A phenylalanine on a helix of the target gives this site its character: three binder residues meet its aromatic ring, in a patch that is mostly small and greasy with a few charged and polar residues around it. The target is the TPR1-like CTLH-containing domain-containing protein from Noccaea caerulescens, and the binder is a 64-residue minibinder built from three helices. Every structure and every outcome below is computed rather than measured, and the predicted effects on binding may be wrong.

Target sequence: MDSMSADLMRGLETSLPNFYFDRERFGALLVSGDMIGAWNYLSEFTKFDSNYQSNLMFYLVCRQRYCNCLIEGNLPCAVAFLVLGKTGLNEIGLAETKKDFIDNDLQRLFSVHKKLLDARAEGYTVDLVPFANDTTNEMFQMMNHLVATNPDLLQKQKKDFSSQMRFI
Starting binder sequence: MMTKNKRLKKLAFEIIEIKDKLRAKGAGSPESLSKPSKDPSIQRLKKKLERLTEEALELFEEMN

In silico complex, binder last:
């Protein structure tokens, strides 16, 4: 009885759209490289300017789109996401230390962008496997921490599911 | 005139729009972007893309 009821409630919770932030679903979007999907899913629960963690999470999604464009060799597309990463954080006036982190992070990534522009102009190739592995691992490590500590996502994860069922 | 941040955001969206138009015409891949095209609409989009990306990179470097 109790085991069956717990299983039913778990099934209902996982089938209800947009009431609870599903960390496994968000993680699957990131693992699959679906950054548009990750951005859209995250946007259902929080906003770019809601808090420090949300702001950095949206930055990391944009950052990974930038890195993916660089890996694909789509350098014009990469410029758009470099700029969105840079400008989106300057508008909300967050603490200087976060701004310095993002500026330094983008400068480091831009150095790879410049190497790719030079390689294209000179006709040689750059091995991007270490870059792809490093940027993806960095994004996952930071994102796992941010998901676990984001007040907007924790609040949504703790929403009373049984209250929603009472309105049926 | 808009602020540098607002101009950069506008440039980013314009670049994404051109990327989408080129992709819809079968010319959005890195290989296609590097090839000459005789289609005047593709040539115009590529020229605009080059100009906008150059402006965006100049503004990005000014803000760093």
């Amino acid at each position: 009885m109790d085991s069956m009821s717990a299983d039913l409630m778990r099934g209902l919770e996982t089938s209800l759209p947009n009431f609870y932030f599903d960390r496994e679903r968000f993680g699957a979007l990131l693992v699959s490289g679906d950054m548009i999907g990750a951005w859209n899913y995250l946007s259902e629960f929080t906003k770019f300017d809601s808090n420090y963690q949300s702001n950095l999470m949206f930055y990391l999604v944009c950052r990974q789109r930038y890195c993916n464009c660089l890996i694909e060799g789509n350098l014009p597309c990469a410029v758009a996401f470099l700029v969105l990463g840079k400008t989106g954080l300057n508008e909300i006036g967050l603490a200087e230390t976060k701004k310095d982190f993002i500026d330094n992070d983008l400068q480091r990534l831009f150095s790879v962008h410049k190497k790719l522009l030079d390689a294209r102009a000179e006709g040689y190739t750059v091995d991007l496997v270490p870059f792809a592995n490093d940027t993806t691992n960095e994004m996952f490590q930071m994102m796992n921490h941010l998901v676990a500590t984001n007040p907007d996502l924790l609040q949504k994860q703790k929403k009373d599911f049984s209250s929603q069922m009472r309105f049926i | 005139m808009m602020t540098k941040n607002k101009r950069l955001k506008k440039l980013a969206f314009e670049i994404i729009e051109i990327k989408d138009k080129l992709r819809a015409k079968g010319a959005g891949s890195p290989e296609s972007l590097s090839k000459p095209s005789k289609d005047p609409s593709i040539q115009r989009l590529k020229k605009k893309l080059e100009r906008l990306t150059e402006e965006a990179l100049e503004l990005f470097e000014e803000m760093n």

That phenylalanine is F110 of the target, and L57, F60 and E61 on the binder's helix 3 all contact it. Helix 1 of the binder covers another stretch of the target: L8 lies against V83 and T87, A12 against V83 and L84, F13 against L84, and I15 and I16 against A80. K9 forms a salt bridge with the target's E91, and K19 rests on C77. On helix 3, L49 and T53 reach P76, while N64, in the loop at the chain's end, hydrogen-bonds to K86 and Q107. Each step below changes the parent sequence, meaning the best design up to that point.

The first step makes the mutation E61F on helix 3, and predicted affinity falls. In the parent sequence, E61 lies against the target's F110. The model of the variant is too uncertain to show what F61 does instead. A plausible reason is that a bulky aromatic ring, without the acid's charge, suits this position poorly, even next to another ring. The parent sequence stays as it is.

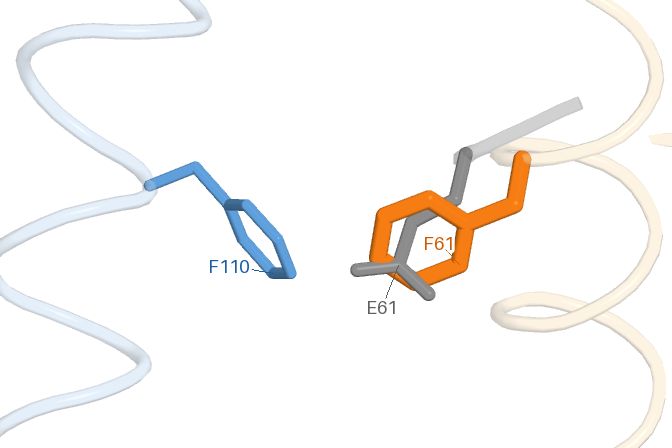
E61F, with the old side chain in gray, the new one in orange and the target's F110 in blue, the variant being laid onto the earlier design's pose. In every panel, a dashed line is a polar contact in that particular model; some don't hold up in repeat predictions, and the text doesn't count them.

The second step joins two mutations, F13R/F60N, and the pair is predicted to be deleterious. F13, on helix 1, contacts the target's L84; F60, on helix 3, contacts L82, K86 and F110. Neither replacement is placed reliably. Both swaps trade an aromatic side chain for a polar one beside largely nonpolar target residues, which probably costs contact, but the step cannot say which matters more. Neither is kept.

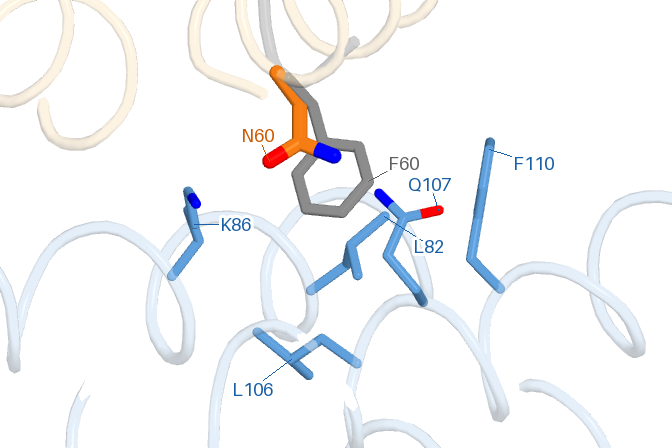
F60N, laid onto the earlier design's pose, with the target's L82, K86, L106, Q107 and F110.

The third step returns to helix 3 with E61Y, which is predicted to diminish binding. The starting contact is again E61 against the target's F110, and again the variant's own arrangement is unclear. Tyrosine carries a hydroxyl that phenylalanine lacks, yet it fares no better against the parent sequence. That fits the idea that a large ring without a negative charge is unsuited here. E61 remains.

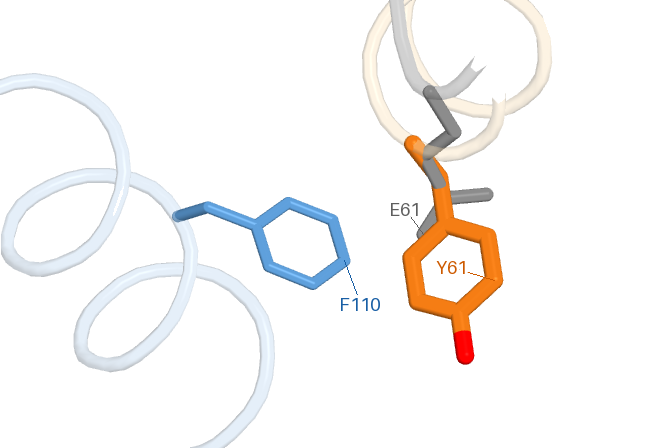
E61Y beside the target's F110.

The fourth step combines N5I/S34K, and predicted affinity falls. N5, near the start of helix 1, only grazes the target's T87 and N90, while S34 on helix 2 has no lasting contact with the target. The variant cannot be modelled with confidence. Isoleucine does give up a polar side chain close to polar neighbors, a possible cost, but the lysine came with it and the two effects cannot be separated. The parent sequence is unchanged.

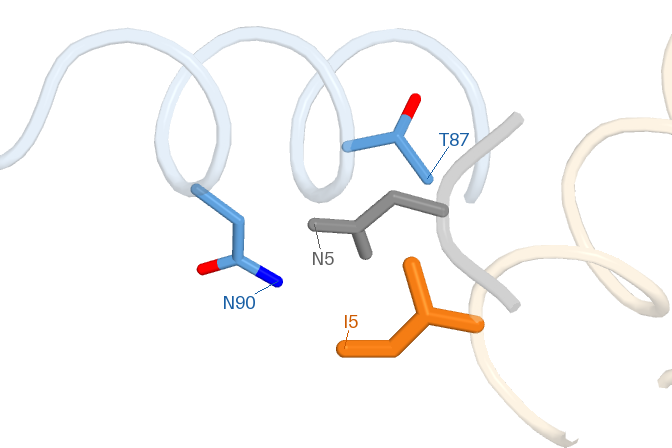
N5I near the target's T87 and N90.

The fifth step is L8D on helix 1, and it is predicted to be deleterious. L8 rests on the target's V83 and T87. No dependable position emerges for D8. The likely problem is charge: an aspartate has little to gain from the nonpolar side chain of V83, where leucine fits naturally. L8 is retained.

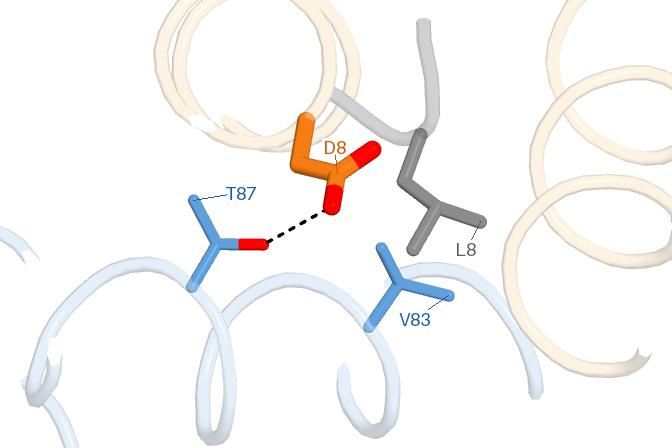
L8D facing the target's V83 and T87.

The sixth step, K21Q, is predicted to be neutral. K21 sits on helix 1 without a steady contact to the target, and Q21 has none either. The one recorded difference is elsewhere, where the binder's K9 no longer rests against the target's T87. Losing a positive charge that touches nothing would be expected to matter little. With no gain to justify it, the mutation is not carried forward.

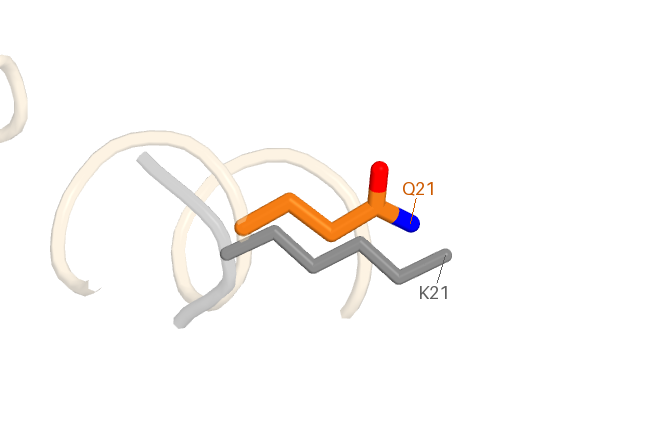
K21Q on helix 1, where no target residue is close enough to be drawn.

The seventh step makes two helix 1 mutations together, K6Q/I16L, and predicted affinity rises. Position 6 has no steady target contact before or after. I16 lies against the target's A80; L16 keeps that contact and adds F81. The extra nonpolar contact may contribute, though the pair was never split, so K6Q cannot be ruled out as part of the gain. Both mutations enter the parent sequence.

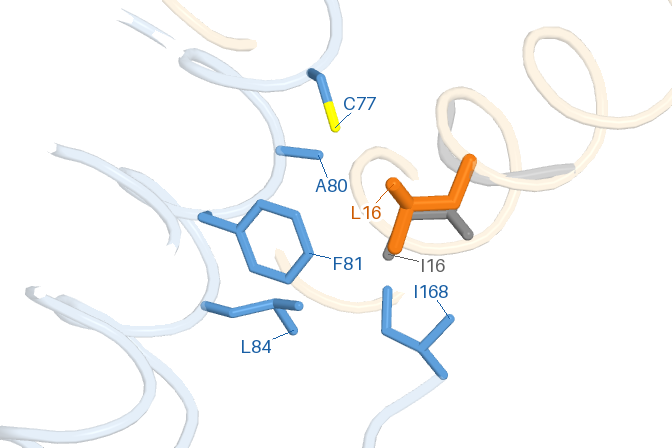
I16L with the target's C77, A80, F81, L84 and I168.

The eighth step tests L8F/L33I, and predicted affinity falls sharply. L8 contacts the target's V83 and T87 from helix 1, and L33 contacts P76 from helix 2. Neither new side chain has a trustworthy placement. Phenylalanine is still nonpolar, so its greater size is one possible cause, but the change at L33 clouds the reading. The parent sequence keeps both leucines.

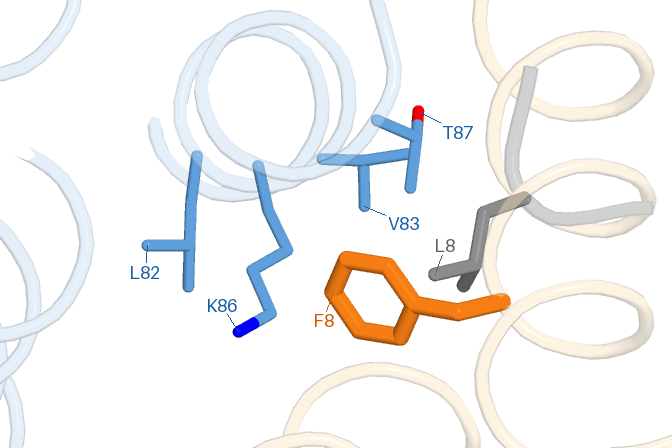
L8F with the target's L82, V83, K86 and T87.

The ninth step pairs L16Y/A56M, and the combination is predicted to be strongly deleterious. L16 holds the contacts with the target's A80 and F81 described above; A56, on helix 3, brushes V79 and V83. The variant's pose is not defined well enough to read. Both replacements are larger than what they replace, so crowding is a reasonable suspicion, with no way to assign it to one position. Both are dropped.

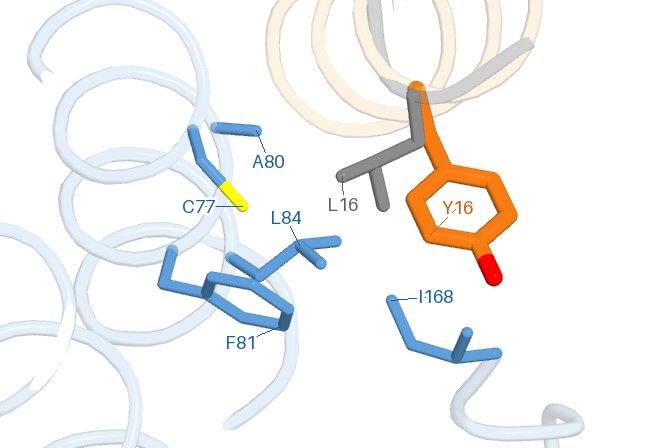
L16Y, laid onto the earlier design's pose, with the target's C77, A80, F81, L84 and I168.

The tenth step sets L8F beside a loop mutation, N64Y, and is predicted to diminish binding greatly. L8 again starts on the target's V83 and T87. N64 starts with hydrogen bonds to K86 and Q107 and also rests against Q107. How the variant sits is uncertain. Tyrosine may not reproduce the small amide's polar contacts, but L8F is present too, so the loss belongs to the pair. The parent sequence is kept.

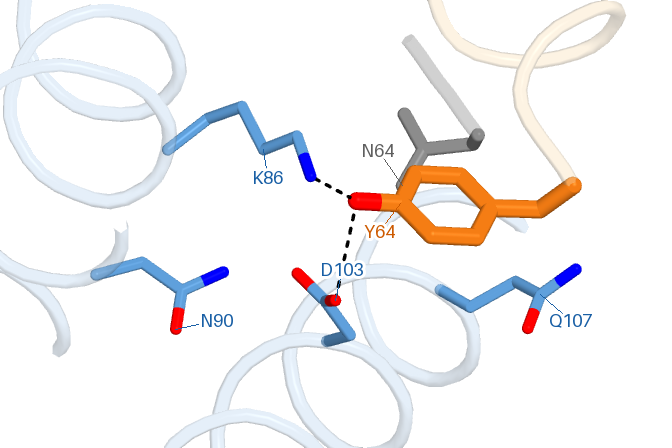
N64Y with the target's K86, N90, D103 and Q107.

The eleventh step isolates position 8 with L8Y, and predicted affinity drops by a large margin. The contacts at stake are those of L8 with the target's V83 and T87, and the model offers no firm view of Y8. Tyrosine is bulkier than leucine and adds a hydroxyl. Taken with L8D, this suggests a need for a side chain that is both nonpolar and of moderate size. L8 stays.

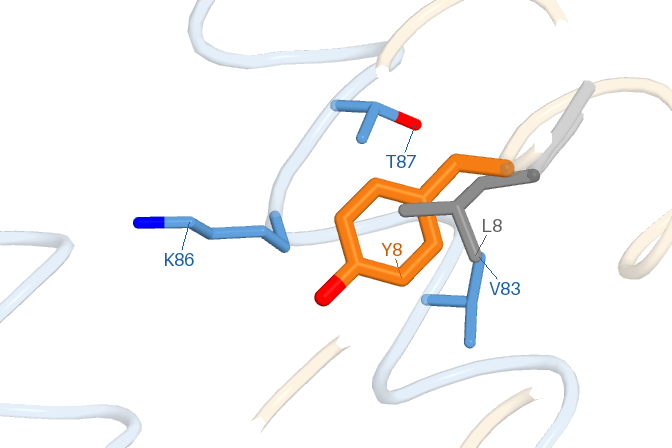
L8Y with the target's V83, K86 and T87.

The twelfth step is A12G, in the middle of helix 1, and it is predicted to be beneficial. In the parent sequence A12 contacts the target's A80, V83 and L84; G12, having no side chain, only skims the same three. Elsewhere, N5 gains a hydrogen bond to the target's N90 and K9 gains packing against E91. The smaller residue possibly lets the neighboring parts of the helix settle better, although glycine usually weakens helices. G12 joins the parent sequence.

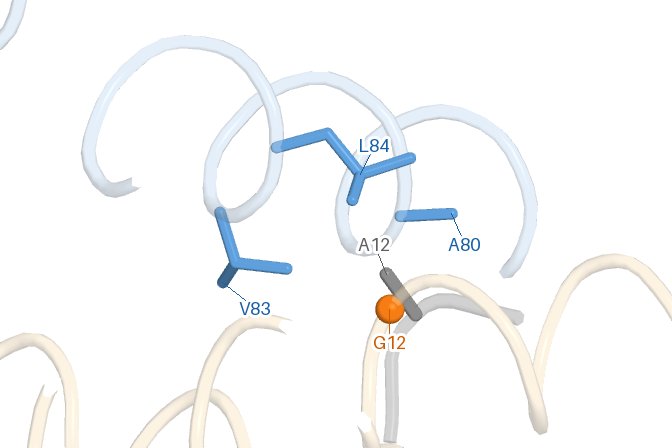
A12G with the target's A80, V83 and L84.

The thirteenth step fills two small positions, G12L/A56Y, and predicted affinity falls. Here the model does show the new contacts: L12 rests on the target's L82 and G85, and Y56 on L82 and F110. The binder as a whole, however, takes up a different pose. Added bulk probably forces that shift, and new nonpolar contacts do not make up for it. Either mutation, or both, could be responsible, and neither is adopted.

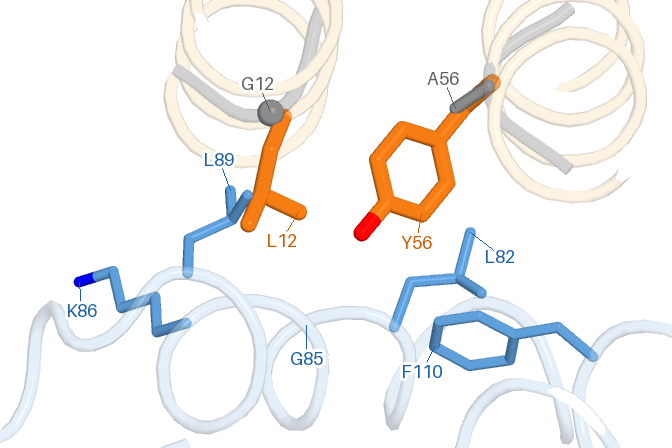
G12L/A56Y, with the old binder laid onto the new pose, and the target's L82, G85, K86, L89 and F110.

The fourteenth step is G12P, and it is predicted to be highly deleterious. G12 makes only light contact with the target's A80, V83 and L84, so there is little side-chain contact to lose. The variant has no reliable pose. Proline is well known to disrupt the middle of a helix, and helix 1 carries much of the interface, which is the likeliest explanation. Glycine remains at 12.

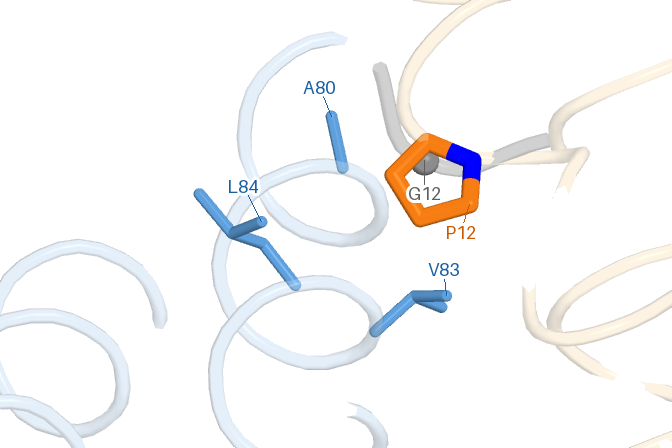
G12P with the target's A80, V83 and L84.

The fifteenth step, I15N, also on helix 1, is predicted to cut binding heavily. I15 lies against the target's A80, a small nonpolar residue. The position of N15 cannot be trusted. Replacing a greasy side chain with a polar amide most likely gives up favorable contact here. I15 is kept.

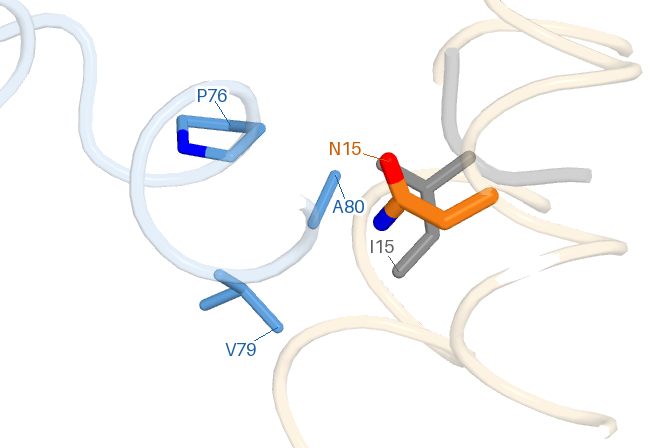
I15N with the target's P76, V79 and A80.

The sixteenth step is L49Q on helix 3, and predicted affinity rises. L49 contacts the target's P76, and Q49 does the same. The only other recorded change is a loss, as the binder's P30 no longer rests on N74. The contacts therefore do not explain the improvement; they show only that a longer polar side chain is tolerated against this proline. Q49 enters the parent sequence.

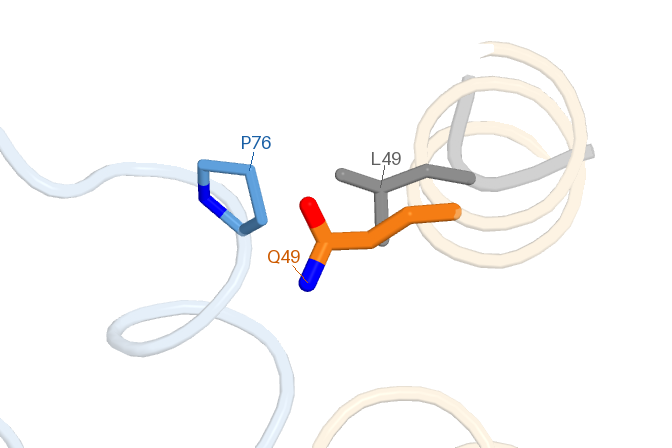
L49Q beside the target's P76.

The seventeenth step is L16D on helix 1, and it is predicted to be severely deleterious. L16 spans the target's A80 and F81, and D16 has no dependable placement. A negative charge set against two nonpolar residues is a probable cause. The parent sequence holds on to L16.

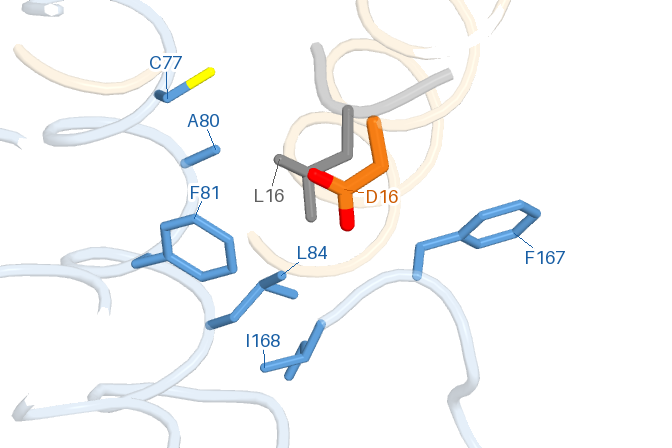
L16D, laid onto the earlier design's pose, with the target's C77, A80, F81, L84, F167 and I168.

The eighteenth step combines G12M/A56I, and predicted affinity falls steeply. G12 skims the target's A80, V83 and L84, while A56 brushes V79 and V83. No clear pose is available for the variant. Both mutations add bulk where the parent sequence is small, which again points to crowding, though not to one position over the other. Both are rejected.

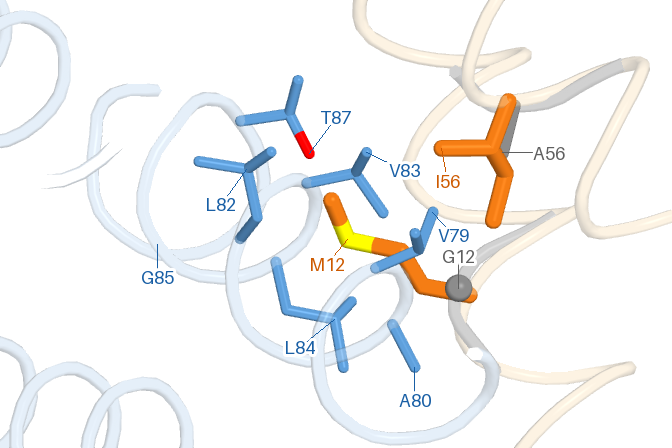
G12M/A56I, laid onto the earlier design's pose, with the target's V79, A80, L82, V83, L84, G85 and T87.

The best design overall is the parent sequence that took in L49Q. It carries K6Q, A12G, I16L and L49Q, and its predicted affinity is far above that of the starting design, with a confidently modelled interface.

Final binder sequence: MMTKNQRLKKLGFEILEIKDKLRAKGAGSPESLSKPSKDPSIQRLKKKQERLTEEALELFEEMN

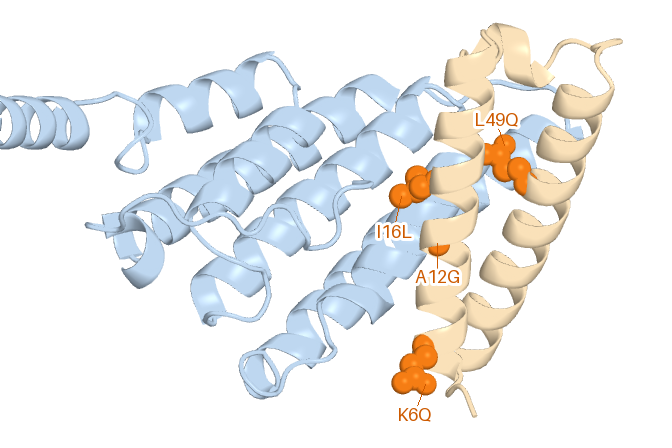
The whole final complex, with the target in pale blue, the binder in pale orange and the side chains that differ from the start as orange spheres.

For this target, the predictions favor a binder whose helix 1 presents nonpolar side chains of moderate size. Leucine at 8 meets the target's V83 and T87, and both aspartate and tyrosine are predicted to be worse there; phenylalanine also does badly, though only in pairs. Isoleucine at 15 covers P76 and A80, and asparagine is a poor substitute. Leucine at 16 covers A80 and F81, where aspartate fails alone and tyrosine fails alongside A56M. Position 12 favors glycine: proline is strongly disfavored, and leucine and methionine do poorly when position 56 is enlarged too. Alanine at 56 is therefore the cautious choice, though no change there was tested alone.

On helix 3, L57 and F60 supply nonpolar contact to F110, and E61 is better left acidic than made aromatic. Keeping F13 and F60 aromatic is sensible, but their polar replacements were tried only together. Glutamine at 49 is favored against P76, for reasons the contacts leave open. At the edges, polar and charged partners suit the target: K9 pairs with E91, and N64 hydrogen-bonds to K86 and Q107. What to avoid is charge against the A80, F81 and V83 surface, a proline within helix 1, and extra bulk where the helices come close to the target.